Scientist: How does a nanobody cover a site that mixes greasy side chains with charges and exposed backbone? The target is a RimJ/RimL family protein N-acetyltransferase from Algoriella.

Target sequence: MHHLKFETERLIIEPMTKEDTDFIYQLVNTEGWLKNIGDRKVNTKEDATAYIKKIVNNSNYTYLVFKQKENQQPLGLVTLIKRDYLEDYDIGFAILPEFEKKGFAYEASKKLMEIIETENICTKVFAITLPENTPSILLIKKLGLTYVNEIHEDNETLSVYQKVF

Starting nanobody, numbered sequentially: QVKLEESGGGLVQAGGSLRLSCAASGRTISTFESGWFRQTPGKERELVAAILQNVGITHYADSVKGRFTISRDNAKSTVYLQMNSLKPEDTAVYYCAATDASTFDEYWGPGTQVTVSS

Here is the predicted structure of the unmutated complex.
């Protein structure tokens, strides 16, 4: 049932489903994903299907795929994740390398921020990223999030940003 | 076996309100997406409202925006449709639907009649 859908100028944004297996397999194995997000051990298409089912079946995770409106080409993800160590959702984004630096990730993320505010999903939103992930930090700041602190997870230091609505 | 059942339909005067409920019975499922649809005789079933069950993000048909509100009970995979400022054009059989997060199977209720009189 693919009936929940949002549109921007160039994008369609809709919930991730099992039909996104090939795209997810490609996305989670990009150099950017492995470096900045982490290896999800998705080595086969069957692993990608299992990963999708795990995410969709987890009440803390919401993954939305954004696609080019013109041709339905999947480009990336925007995410909302409720983490135990944050009092509210964190927003995330990832995009295939060939579509980087064209404003797509920002366009999709901005739409998600508008939805969160309009529907009162939460009163504040977080973003966490590696301190050296300059492209993500620039996008996070462009969305209006400001630095809060650092945290330690799995022997990594992560920068925390927030926006209060 | 999963069964969905709508309740709260009936006859109401224009300008009135109704609250529909969609209760699940049988096997408990983890619901990914839920929706309300409606159908008038001779027309295709149309989306009224949808919700992503876990996060609560919603989508509405233009004809009902501002008048109808979809909501959910996270503990019971139950959804509601609050229908305010009802118009005769809202007269239809209303169906609830849910998608199982584990299998992506769709389940539908048998429908409930809503009739809005002038």
């Amino acid at each position: 049932m693919h009936h929940l859908k949002f549109e921007t100028e160039r994008l369609i944004i809709e919930p991730m489903t099992k039909e996104d297996t090939d795209f997810i397999y490609q996305l989670v194995n990009t150099e950017g994903w492995l470096k900045n997000i982490g290896d999800r051990k998705v080595n086969t298409k069957e692993d990608a299907t299992a990963y999708i089912k795990k995410i969709v079946n987890n009440s803390n995770y919401t993954y939305l795929v954004f696609k080019q409106k013109e041709n339905q080409q999947p480009l990336g993800l925007v995410t909302l994740i409720k983490r135990d160590y944050l009092e509210d959702y964190d927003i995330g984004f990832a995009i295939l390398p060939e579509f980087e630096k064209k404003g797509f990730a920002y366009e999709a993320s901005k739409k998600l921020m508008e939805i969160i505010e309009t529907e009162n999903i939460c009163t504040k939103v977080f973003a966490i990223t590696l301190p050296e992930n300059t492209p993500s930090i620039l996008l996070i700041k462009k969305l209006g999030l400001t630095y809060v602190n650092e945290i330690h997870e799995d022997n990594e230091t992560l920068s925390v940003y927030q926006k209060v609505f | 076996q999963v069964k969905l059942e709508e309740s709260g339909g009936g006859l109401v005067q224009a300008g009135g309100s109704l609250r529909l409920s969609c209760a699940a019975s049988g096997r408990t499922i983890s619901t990914f997406e839920s929706g309300w649809f409606r159908q008038t005789p001779g027309k295709e079933r149309e989306l009224v409202a949808a919700i992503l069950q876990n996060v609560g993000i919603t989508h509405y048909a233009d004809s009902v925006k501002g008048r109808f509100t979809i909501s959910r009970d996270n503990a019971k995979s139950t959804v509601y449709l609050q229908m305010n400022s009802l118009k005769p054009e809202d007269t239809a059989v209303y169906y609830c639907a849910a998608t199982d997060a584990s299998t992506f199977d769709e389940y539908w209720g048998p429908g409930t009649q809503v009739t809005v009189s002038s």

Colleague: It has to bury nonpolar surface while giving polar groups partners to replace water. All structures and binding effects here are computed, not measured, and may be mistaken.

Scientist: What do the binder mutations F32P and I57Y do?

Colleague: Predicted binding is sharply reduced. In the parent sequence, Phe32 rests against target Pro15, Thr17 and Val56, and Ile57 against target Phe6, Ile115 and Ile121. Proline may distort the loop and tyrosine may crowd the patch, but the mutant cannot be placed reliably.

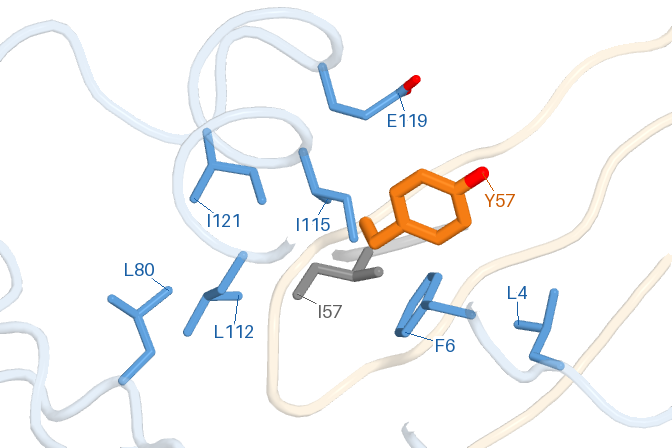
I57Y is shown near target Phe6, Ile115 and Ile121, with the old side chain gray, the new one orange and target residues blue. Dashes in these pictures mark polar contacts in a single prediction; only those that persist from model to model count as bonds in the text.

Scientist: And A97Y with S102D?

Colleague: Predicted affinity rises, so both enter the parent sequence. Tyr97 reaches target His3, where alanine has no stable contact. Asp102 keeps serine's hydrogen bond to target Asn57 and adds one through its backbone to target Lys53. Other hydrogen bonds appear too, including binder Glu106 to target His3. Either mutation could be responsible.

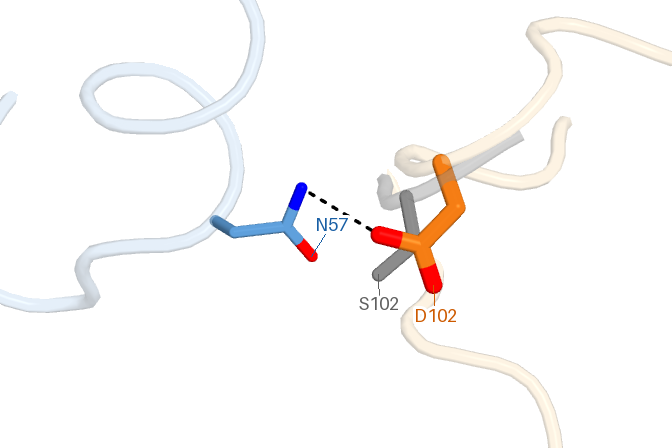
S102D is shown beside target Asn57.

Scientist: What about N54E with T58I?

Colleague: Predicted affinity falls. Binder Asn54 hydrogen-bonds to the backbone of target Val56 and Asn58, whereas glutamate bonds to target Ser59. Ile58 gives up threonine's hydrogen bonds to target Glu119. The two effects cannot be separated here.

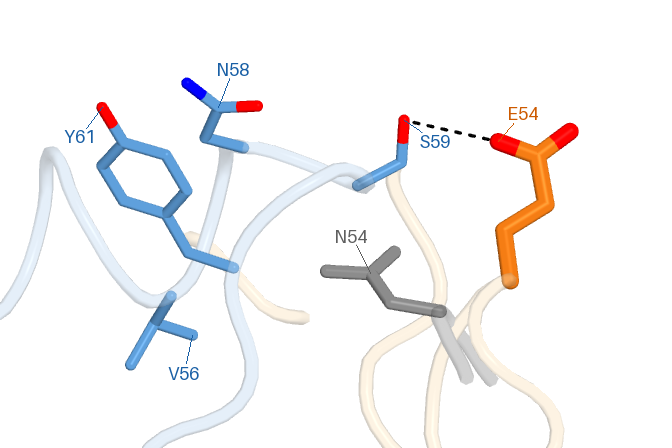
N54E is shown with target Val56, Asn58 and Ser59.

Scientist: How does F32Y fare?

Colleague: Predicted binding is improved, and Tyr32 is kept. The ring still lies against target Pro15 and Val56, but trades target Thr17 for Met16, where it also hydrogen-bonds to the backbone. The added hydroxyl plausibly satisfies a polar group while preserving aromatic packing.

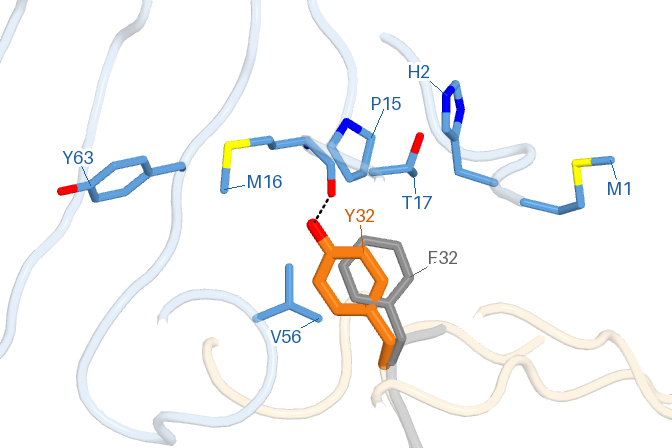
F32Y is shown with target Pro15, Met16 and Val56.

Scientist: What happens with F104T and E106W?

Colleague: Predicted affinity falls steeply. Binder Phe104 spans target Thr17, Lys18 and Val56 and shares a backbone hydrogen bond with target Met1. The smaller threonine retains only Lys18. Trp106 still touches target His3 but loses glutamate's hydrogen bond to it. New packing elsewhere apparently fails to compensate.

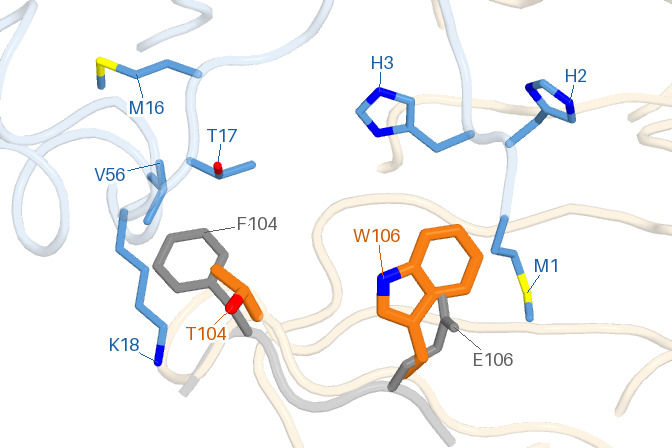
F104T and E106W are shown with target His3, Thr17, Lys18 and Val56.

Scientist: And G56R with F104I?

Colleague: Predicted binding is greatly reduced. Arg56, like glycine, only grazes the target. Ile104 touches target Met1 and Lys18 but misses Thr17 and Val56, suggesting that hydrophobicity alone cannot replace the ring. Losing the flexible glycine may also cost something.

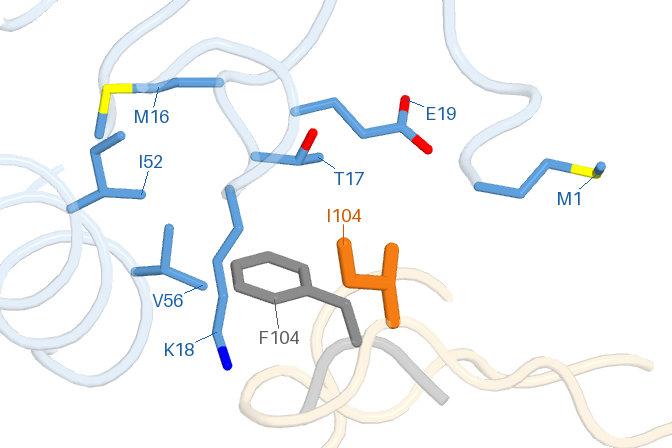
F104I is shown with target Met1, Thr17, Lys18 and Val56.

Scientist: What does I51L do?

Colleague: Predicted binding is essentially unchanged, so Ile51 stays. Either side chain merely brushes target Leu4, which probably leaves little to gain or lose.

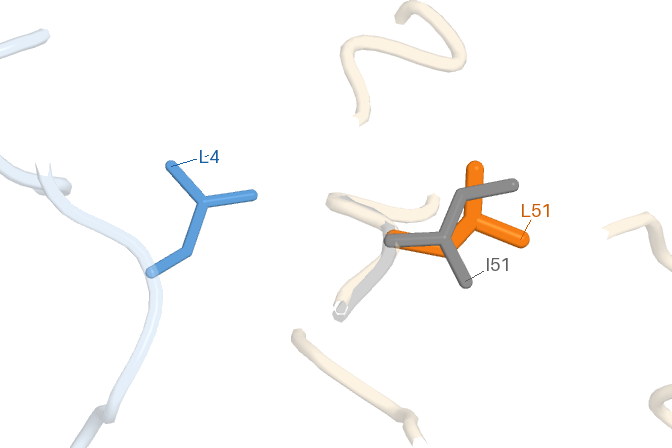
I51L is shown near target Leu4.

Scientist: What about I57H?

Colleague: There is a large fall in predicted affinity. Histidine still meets target Ile115 and Ile121 but loses Phe6. This nonpolar patch seems to suit a branched hydrocarbon better than a flat, polar ring.

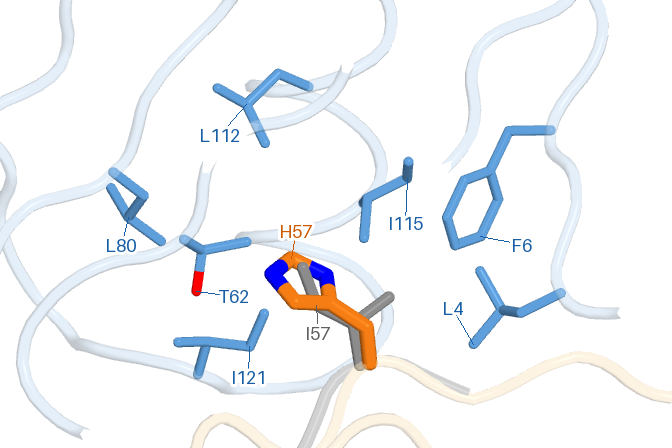
I57H is shown with target Phe6, Ile115 and Ile121.

Scientist: And G56E together with Y97L?

Colleague: Predicted binding is much reduced, and the contacts don't explain it. Glu56 hardly reaches the target, and Leu97 still touches target His3. The binder may need glycine's backbone freedom, tyrosine's ring, or both.

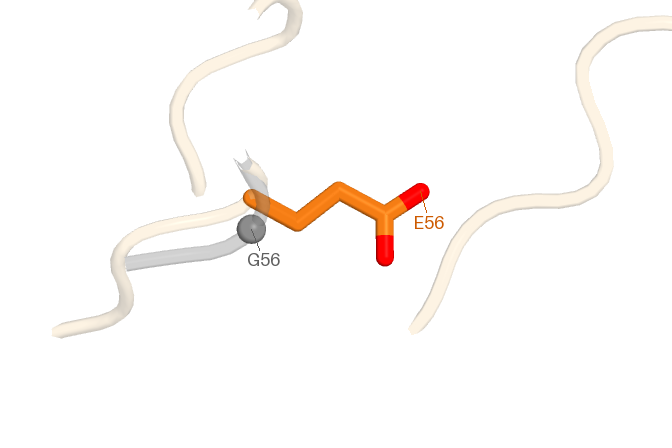
G56E is shown with no target residue close enough to draw.

Scientist: How do I51G and T58I fare?

Colleague: They leave predicted binding about the same, and neither is kept. Gly51 remains marginal to target Leu4. Ile58 again loses the bonds to target Glu119, so these appear dispensable, at least here. Shifted packing, such as binder Leu52 onto target Leu4, may compensate.

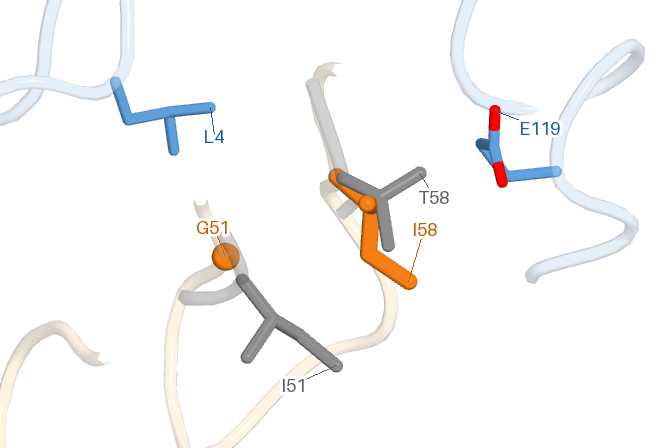
T58I and I51G are shown with target Leu4 and Glu119.

Scientist: What comes of Y32D with I51T?

Colleague: Predicted affinity falls. Asp32 hydrogen-bonds to target His2 and still touches Val56, but abandons target Pro15 and Met16. Thr51 remains peripheral, so losing the tyrosine is the likelier cause.

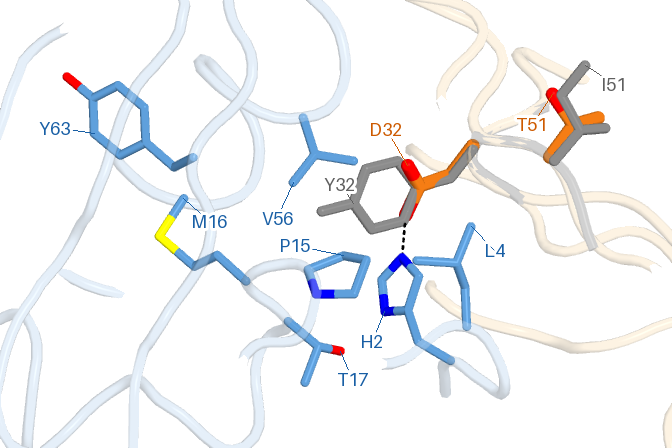
Y32D and I51T are shown with target His2, Leu4, Pro15 and Met16.

Scientist: And I51Q?

Colleague: Predicted affinity holds roughly level, and the parent sequence stands. Glutamine also just skims target Leu4, so this position appears to tolerate polarity.

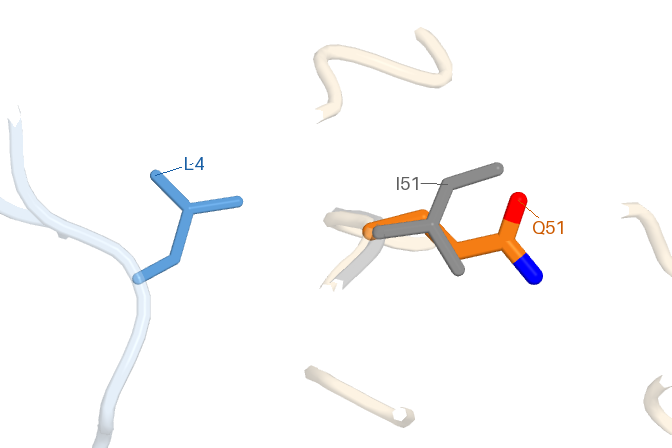
I51Q is shown near target Leu4.

Scientist: What about E33Q with I57K?

Colleague: Predicted binding is severely reduced, with no dependable model of the complex. In the parent sequence, Glu33 lies along target His2, His3 and Leu4, hydrogen-bonding to the backbone there. Glutamine could disturb that, but I suspect the lysine, which would put a charge into the nonpolar patch.

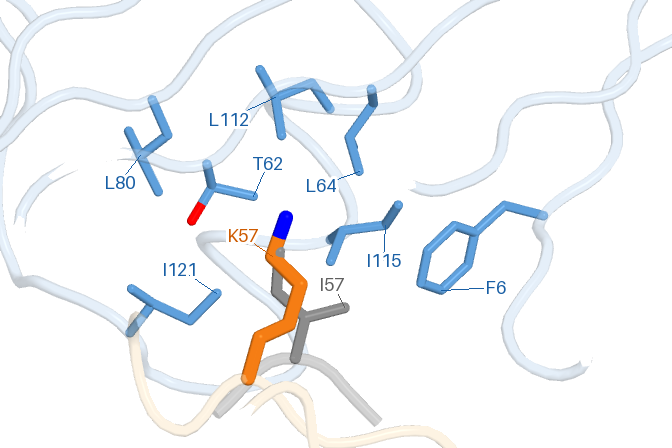
I57K is shown with target Phe6, Ile115 and Ile121.

Scientist: And E33Q with Q53W?

Colleague: Predicted affinity rises, and both are carried forward. Gln33 leaves the target's N-terminal stretch for Pro15, while binder position 53 makes no lasting contact before or after. The contacts don't explain the gain or assign credit, though tolerance of Gln33 here strengthens the suspicion against Lys57.

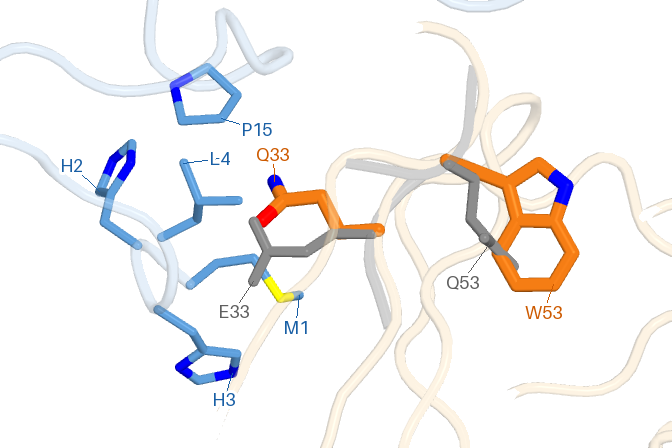
E33Q and Q53W are shown with target His2, His3, Leu4 and Pro15.

Scientist: What does L52F do?

Colleague: Predicted binding is reduced. Phenylalanine keeps leucine's contact with target Pro15 and adds Thr62 and Leu64, but binder Ser30 loses its hydrogen bond to target Asn57. The bulkier ring may nudge the neighboring loop out of place.

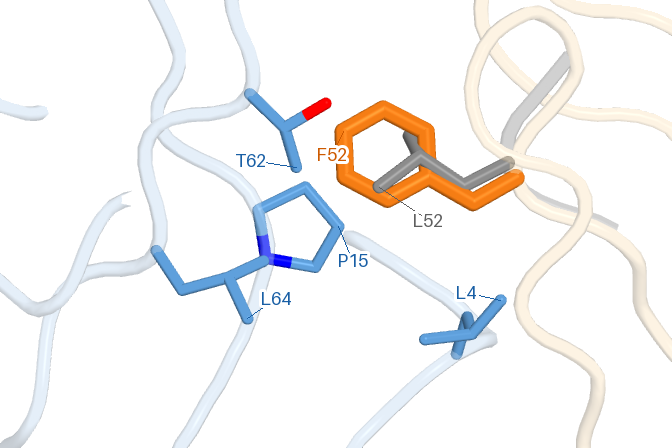
L52F is shown with target Pro15, Thr62 and Leu64.

Scientist: Which design is best overall?

Colleague: The one carrying F32Y, E33Q, Q53W, A97Y and S102D, whose predicted binding is greatly improved over the start, with a confidently modelled interface.

Its sequence: QVKLEESGGGLVQAGGSLRLSCAASGRTISTYQSGWFRQTPGKERELVAAILWNVGITHYADSVKGRFTISRDNAKSTVYLQMNSLKPEDTAVYYCYATDADTFDEYWGPGTQVTVSS

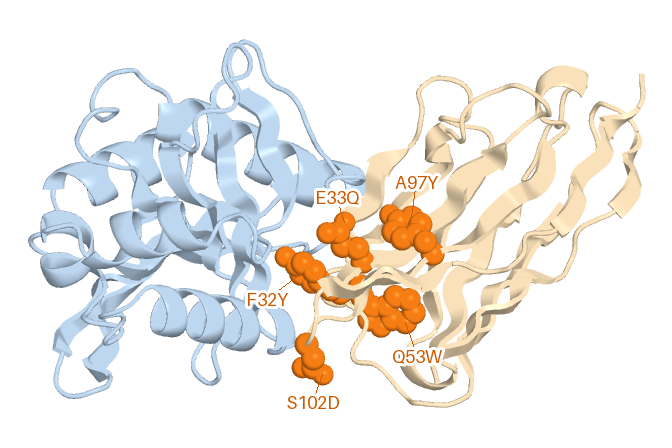
The final complex is shown with the target pale blue, the binder pale orange and the side chains that differ from the start as orange spheres.

Scientist: So what does this target want from a binder?

Colleague: Most clearly, the predictions favor aliphatic Ile57 against target Phe6, Ile115 and Ile121, Tyr32 for packing and a hydrogen bond at target Met16, and leucine over a larger ring at binder position 52. Paired mutations give less certain support to aromatic Phe104 and Tyr97, hydrogen-bonding Asn54, Asp102 and Glu106, flexible Gly56, and Gln33 with Trp53. Binder position 51 looks permissive. The predictions argue against polar or charged side chains at binder position 57, against removing the rings at 32, 97 or 104, and against assuming that more contact means tighter binding.